Engineer: The target is a dirigent protein from metagenomes, possibly just one domain of it: MYLDNDLLLSDEQDIGAGGGTAVSTNTIDLTAARKIWHGRSIFLVFIIDETFLTSTSINFQVVTDTVEGLGSPTIQLETGAITIGSLTAGRIPIVLPLGSAIGTTERYMGARYVEAGSSSTAGKITAFVALDYTSNMVS

The starting binder is this nanobody, numbered straight along the chain: QVQLQESGGGLVQAGGSLRLSCVASGRISSLPLVVWFRQAPGKERKFVAAINYLMTLTAESVKGRFTISRDNAKNTVHLQMNSLKPEDTAVYYCHSFVLRYGQHYWGKGTQVTVSS

The two are predicted to dock like this:
């Protein structure tokens, strides 16, 4: 069903070279995704691929927009500021359940990474959608 | 209480292959997300590959060489590692997040050593 990066928002995306706020390189087109996700527990996963340095914190956001570029996005969910000391490579993945966030009428969903303090000098993120469907019984 | 156990590690010559397994046991009936990490001596733990019910993903450093797959009937995820290089030497860990419990689980790790 999914043969490419339709559900991959960031692929080892270098946030540490950015200037305070970055959107995910890719977006998910919710027109098709809502049909597949209906009635399922869906969550967004963020993996820290490279330890962040220099900034104070990162706020991880799920955002939607009517345009694919996420130019003026609406925040659907966010972690709030997570201190840089917690954003180490190989830490437990950060997970945001997407429940009510799918209720938006906007077509495109992505991630947004908002730095506080000085701009980061290192840090990379992989972000993707995961499905948890409890009726998929393997006992 | 979910328990994860890795297996399939060992010593292999460069260019060889290994197949790692991550088996879930306990009260869990599914593995909606499994992530493989590896940690080389003196290095940070690094993402290797992930599988969920919608997609698979591999880190760029192992793309084309490693393949992740699942066997839902056995509650097992496999990491097929081909064309192994000395830089793949590490302890490999599987990790799962189980939304029902809101919990993260780690295996104890399995050593992979690739000799030249």
């Amino acid at each position: 069903m999914y043969l490419d990066n339709d559900l991959l928002l960031s692929d080892e995306q270098d946030i540490g070279a950015g200037g305070g706020t970055a959107v995910s390189t890719n977006t998910i087109d919710l027109t098709a995704a809502r049909k597949i996700w209906h009635g399922r527990s869906i969550f967004l996963v963020f993996i820290i691929d490279e330890t962040f340095l220099t900034s104070t914190s990162i706020n991880f956001q799920v955002v939607t927009d009517t345009v694919e570029g996420l130019g003026s996005p609406t925040i659907q969910l966010e972690t709030g500021a997570i201190t840089i000391g917690s954003l180490t490579a190989g830490r437990i993945p950060i997970v945001l359940p997407l429940g009510s966030a799918i209720g938006t009428t906007e077509r495109y969903m992505g991630a947004r990474y908002v730095e506080a303090g000085s701009s980061s000098t290192a840090g990379k993120i992989t972000a993707f959608v995961a499905l948890d469907y409890t009726s998929n019984m393997v006992s | 209480q979910v328990q994860l156990q890795e297996s399939g590690g060992g010593l292999v010559q460069a260019g060889g292959s290994l197949r790692l397994s991550c088996v879930a046991s306990g009260r869990i009936s599914s593995l909606p997300l499994v992530v493989w990490f590896r940690q080389a001596p003196g290095k940070e733990r690094k993402f290797v590959a992930a599988i969920n019910y919608l997609m698979t993903l591999t880190a760029e450093s192992v793309k084309g060489r490693f393949t992740i797959s699942r066997d839902n009937a056995k509650n097992t995820v496999h990491l097929q590692m081909n064309s192994l290089k000395p830089e793949d030497t590490a302890v490999y860990y599987c990790h799962s997040f189980v939304l029902r419990y809101g919990q993260h689980y780690w295996g104890k790790g399995t050593q992979v050593t690739v000799s030249s």

Where does it sit?

Analyst: On a strand surface that includes the target's F43, V45, I47 and F128, bordered by loops around L7, P93 and Y133. Binder CDR1 rests on the strands, CDR2 reaches target L7 and L131, CDR3 lies by I92 and P93, and framework residues also touch. All structures and binding effects here are predictions, so they may be mistaken.

Engineer: Taking that binder as the parent, what does V35→M/A59→Y/H95→W do?

Analyst: Computed binding goes down, so the parent stays. In CDR1, V35 only grazes target I47, whereas methionine reaches V45, I47, P93 and F128. Y59 in CDR2 settles against target E12, and W95 in CDR3 meets P93 as histidine does. However, binder F37 leaves target G90, and binder E60 ends up near the like-charged target E12. Three larger side chains may disturb the fit, though no single swap can be blamed.

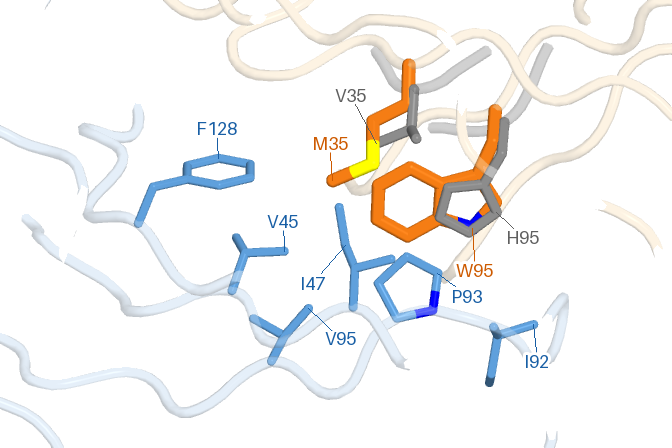
V35→M and H95→W near target V45, I47, P93 and F128, with old side chains gray, new ones orange and target residues blue. Each close-up shows one of several predicted models, with close polar atoms joined by dashes; the text follows the consensus of the predictions, so the two can differ.

Engineer: What about N52→I/H95→E?

Analyst: The predicted effect is strongly negative, and the mutant has no reliable pose. In the parent, N52 in CDR2 hydrogen-bonds to the backbone of target V129 and touches A130, while H95 rests on target P93. Isoleucine cannot make that bond, and glutamate would put a charge against a nonpolar ring. Either could be costly.

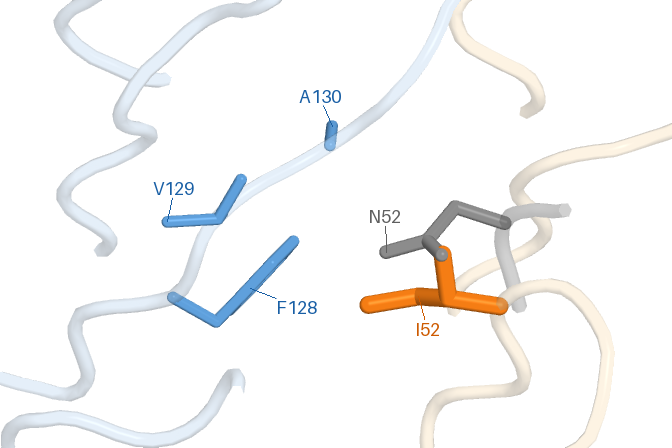
N52→I beside target F128, V129 and A130.

Engineer: And L54→Y/M55→E, both in CDR2?

Analyst: The pair is heavily disfavored by the calculation. The parent's L54 lies against target L7 and L131, and its M55 against L7, L8 and F128. With no trustworthy pose for the mutant, I can only infer a cause: glutamate would be hard to bury among those greasy side chains. The tyrosine could also contribute.

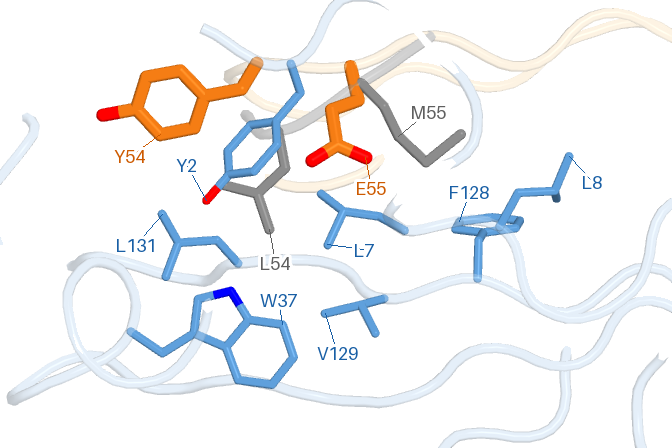
L54→Y and M55→E near target L7, L8, F128 and L131, with the mutant laid onto the parent's pose.

Engineer: How does S29→Y/L54→R/M55→L compare with the parent?

Analyst: Computed binding hardly moves, and the parent is kept. Y29 in CDR1 leans on target M137, which serine merely brushes. R54 gives up the leucine's contacts and skims target M1, Y2 and D4, while L55 holds only F128. Binder N52 moves its hydrogen bond from the target backbone at V129 to L131. Position 54 can evidently take a charge here, which adds to the suspicion on E55 in the previous mutant.

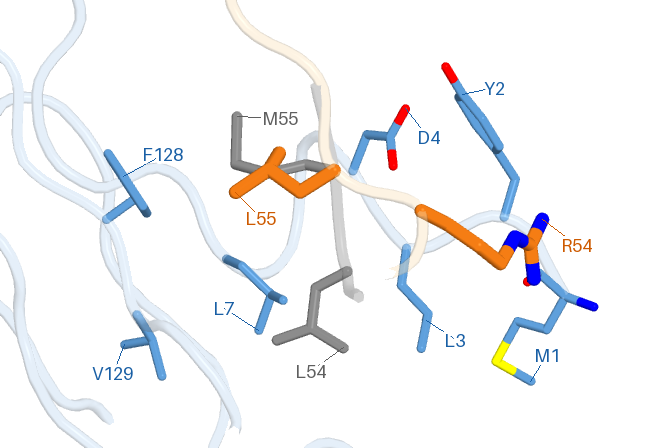
L54→R and M55→L near target M1, Y2, D4 and F128, with the parent laid onto the mutant's pose.

Engineer: What happens with S29→A/Y53→I/M55→L?

Analyst: The predicted effect is neutral, so nothing carries forward. A29 makes no lasting contact. In CDR2, Y53 scarcely reaches target L131, but isoleucine nestles against both L131 and Y133. L55 retains target L7 and F128 and drops L8. A gain at 53 might offset a loss at 55, or neither may matter much.

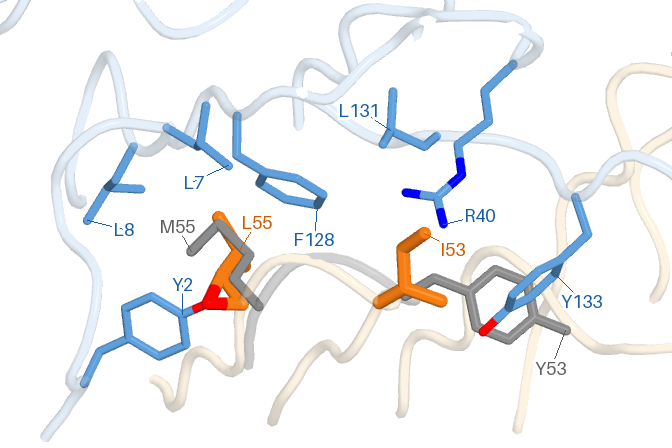
M55→L and Y53→I among target L7, L8, F128, L131 and Y133.

Engineer: What about S29→W/L33→D in CDR1?

Analyst: That is predicted to diminish binding sharply, leaving no credible pose. The parent's S29 is peripheral, but L33 sits on target F43, V45 and F128. Aspartate there would shed water without finding a polar partner. Since position 29 accepts both tyrosine and alanine, L33→D is the likelier cause, although tryptophan isn't tested separately.

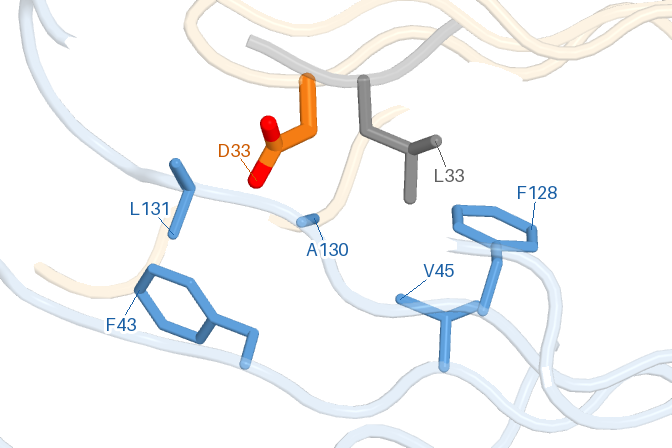
L33→D facing target F43, V45 and F128.

Engineer: And S29→L/L99→M?

Analyst: Computed binding is about level, and the parent remains. L29 finds no stable partner. In CDR3, L99 touches target D132, whereas methionine lies against F43. An aromatic ring seems a better neighbor for a nonpolar side chain, but the exchange brings no clear benefit.

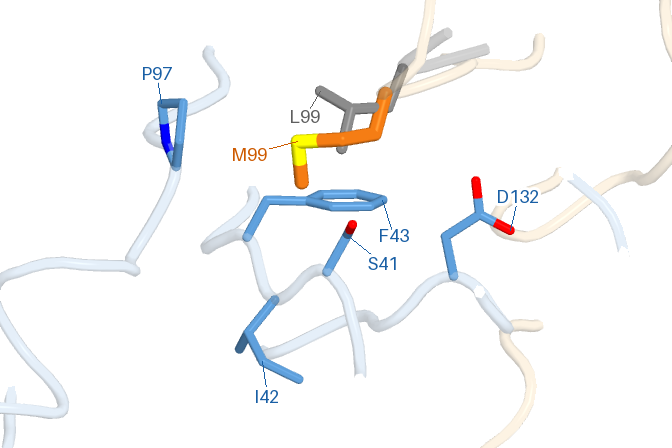
L99→M near target F43 and D132.

Engineer: What does N52→D/L57→Y do in CDR2?

Analyst: The predicted effect is positive, and this mutant becomes the parent. D52 touches target L131 and hydrogen-bonds to its backbone, replacing the asparagine's bond to V129. L57 contacts target L8 and F128, while tyrosine spreads over L7, F128 and V129 and bonds to the V129 backbone. Together they engage more of that strand's backbone, which may help.

The pose also shifts. Binder F37 gains target I47, binder E44 bonds to the backbone of target T51, and binder K46 forms a salt bridge with target E12. Meanwhile binder P32 leaves target D132, and binder L33 leaves V45 and F128. The gain can't be assigned to one swap.

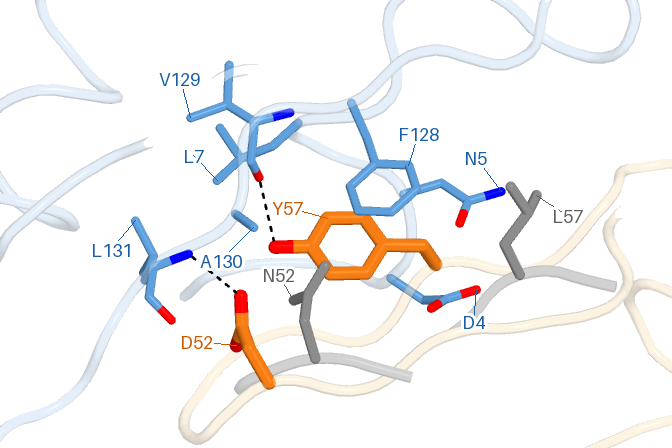
L57→Y and N52→D alongside target L7, F128, V129 and L131.

Engineer: On that parent, what about F97→V/H104→M in CDR3?

Analyst: Computed binding goes up, and both swaps carry forward. F97 rests on target V95, while the smaller valine just brushes P93. M104 covers target I92 and P93, where histidine meets only I92. Elsewhere, binder L33 regains target V45 and F128, and binder L99 takes over V95. Removing the bulky ring may let these leucines settle onto the hydrophobic surface.

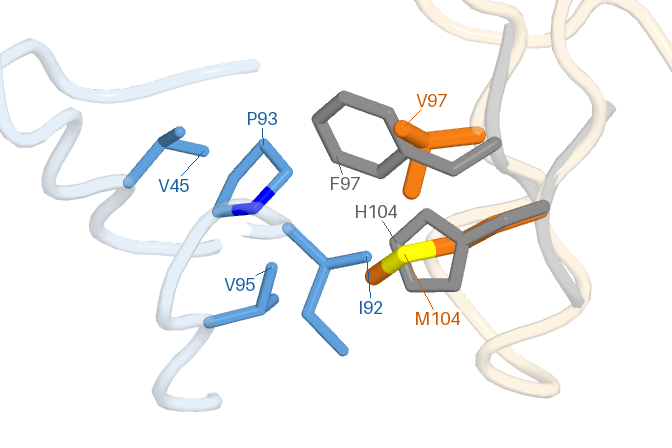
H104→M and F97→V near target V45, I92, P93 and V95.

Engineer: Then Y53→I/A59→R/M104→H?

Analyst: This combination is predicted to boost binding, making it the new parent. Y53 hydrogen-bonds to target R40 and touches R40 and Y133. Isoleucine loses the bond but fits against R40, L131, D132 and Y133. A59 barely reaches target D11, whereas arginine forms salt bridges with D11, E12 and D49 and a hydrogen bond with T126. The restored H104 keeps target I92 and P93. Binder A50 also gains target F128, and binder H95 gains I92.

Arginine's match to that acidic cluster is the most appealing explanation, especially as I53 appears in an earlier neutral mutant, but it isn't isolated.

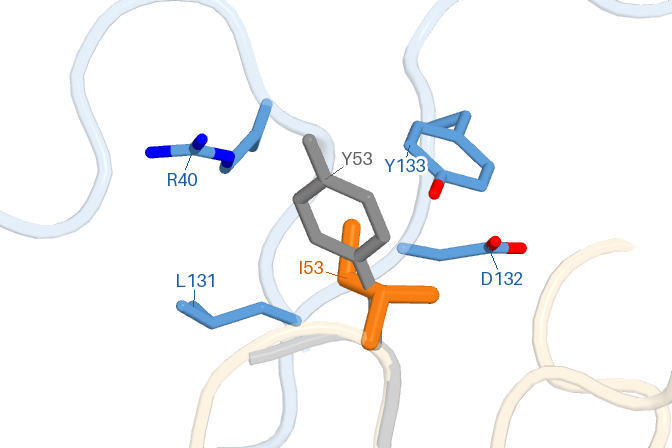
Y53→I among target R40, L131, D132 and Y133.

Engineer: How does L54→I/Y57→L fare?

Analyst: Computed binding goes down steeply, so the parent stands. I54 keeps target L131 and adds R40. L57 still touches target L7 and F128 but loses V129 and its backbone bond. Neighboring hydrogen bonds vanish too: binder T56 to target N5, binder T58 to target D4, and binder R59 to target T126. New contacts from binder L33 to target A130 and binder R100 to target S135 apparently don't compensate. CDR2 may sit less well as a whole, through either swap or both.

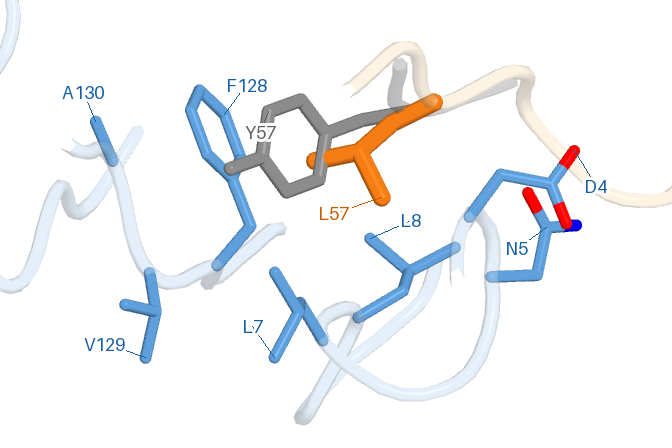
Y57→L near target L7, F128 and V129.

Engineer: And Y57→S/Y101→F?

Analyst: The calculation neither favors nor disfavors it, so the parent is retained. Position 101 in CDR3 has no persistent contact with either ring. S57 loses target L7 and V129, keeps F128 and hydrogen-bonds to N5. Binder L33 and D52 pick up target A130, and binder L54 makes a backbone bond with target L3. In exchange, binder M55 loses target L7, and binder T56 and T58 release target D4. The loop seems able to find other partners, so losing tyrosine can't alone explain the previous drop.

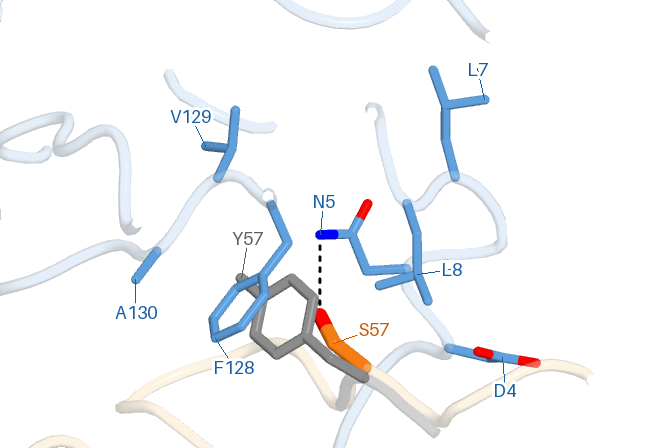
Y57→S near target N5, L7, F128 and V129.

Engineer: What about L54→F/R100→G?

Analyst: It is predicted to leave binding much as it is, and the parent holds. F54 extends the leucine's contact with target L131 to I36 and R40. In CDR3, R100 hydrogen-bonds to the backbone of target Y133 and T134, while glycine only grazes F43 and D132. The added packing may balance the lost bonds, or both may be minor.

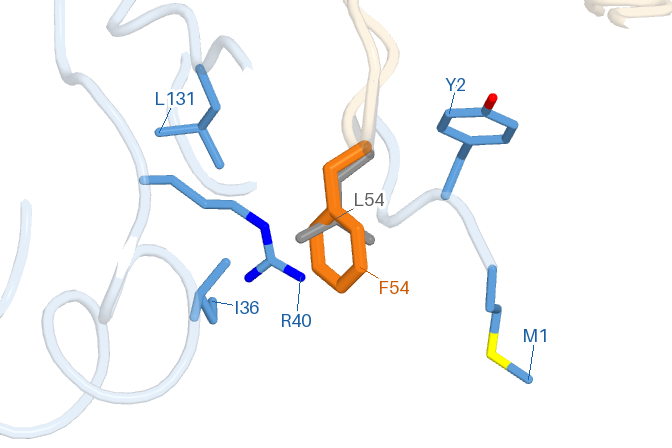
L54→F beside target I36, R40 and L131.

Engineer: What does I28→A/T58→I change?

Analyst: Computed binding stays roughly the same, as does the parent. Position 28 in CDR1 has no regular partner either way. In CDR2, isoleucine lacks the threonine's hydroxyl and loses the bond to target D4, but its backbone still bonds to N5. Binder M55 also slips off target L3. The D4 bond looks dispensable, perhaps because water can replace it.

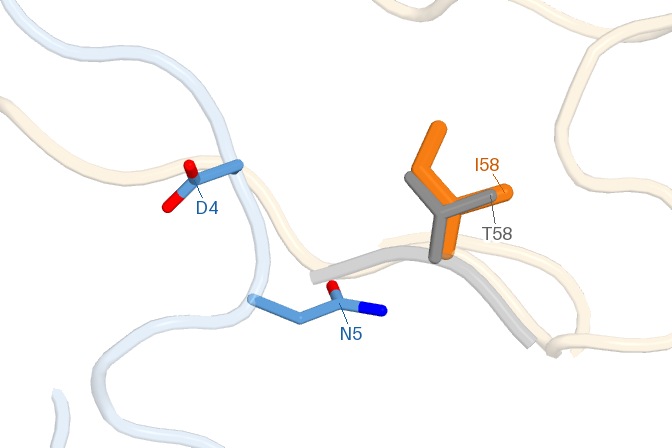
T58→I next to target D4 and N5.

Engineer: And Y57→F/T58→S?

Analyst: The predicted effect is negligible, so neither swap is kept. F57 lies on target L7, L8 and F128, without the tyrosine's bond to V129. S58 keeps its backbone bond to target N5 but loses D4, despite having a hydroxyl. Neither lost bond appears essential.

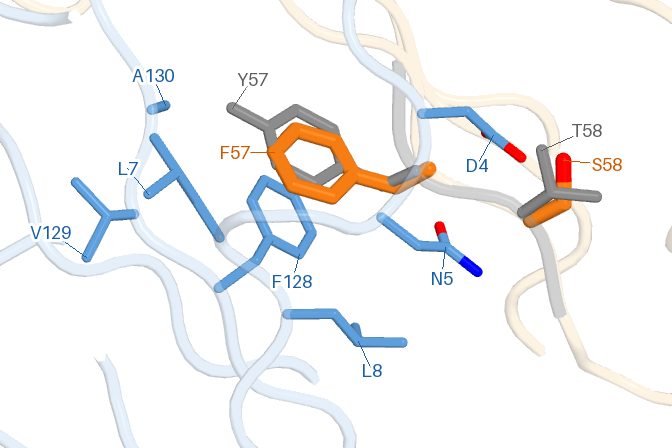
Y57→F and T58→S near target D4, N5, L7, L8, F128 and V129.

Engineer: Which design comes out best overall?

Analyst: The one carrying N52→D/Y53→I/L57→Y/A59→R/F97→V, with histidine back at 104. Its computed binding is far above the start's, and its interface is predicted with confidence: QVQLQESGGGLVQAGGSLRLSCVASGRISSLPLVVWFRQAPGKERKFVAAIDILMTYTRESVKGRFTISRDNAKNTVHLQMNSLKPEDTAVYYCHSVVLRYGQHYWGKGTQVTVSS

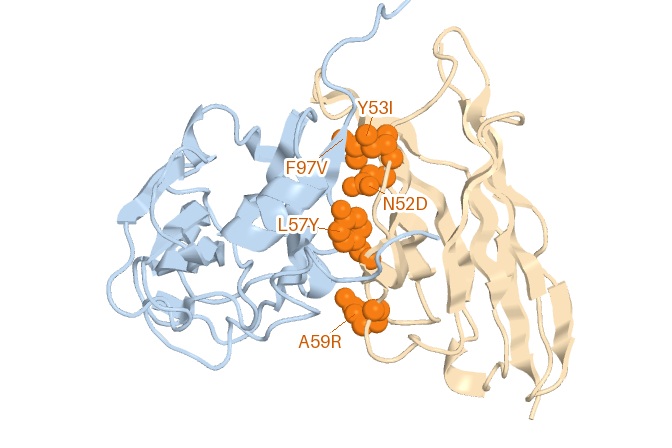
The whole final complex, with the target pale blue, the binder pale orange and side chains that differ from the start as orange spheres.

Engineer: So what does this target want from a binder?

Analyst: The predictions favor nonpolar cover for its hydrophobic face, with polar partners around it. Binder L33, F37, F47 and L99 cover the strand surface around target F43, I47, V95 and F128, with a small valine at binder 97. Binder H95 and H104 lie over target I92 and P93, and methionine also serves at 104.

CDR2 carries much of the rest. The favored set has a hydrogen-bonding side chain at 52 for the target backbone, isoleucine at 53 by target L131 and Y133, and a hydrophobic residue at 55 by target L7. Tyrosine suits 57, though phenylalanine and serine appear in equally rated mutants. Positive charges, binder R59 and K46, face the acidic patch around target E12. Binder positions 28, 29, 58 and 101 look permissive.

The calculations argue against acidic side chains at binder 33, 55 or 95, where they would meet nonpolar surface. They also disfavor isoleucine at 52, added bulk at 35, 59 and 95 together, and the L54→I/Y57→L pair. Each warning comes from combined swaps, so the individual causes remain inferences.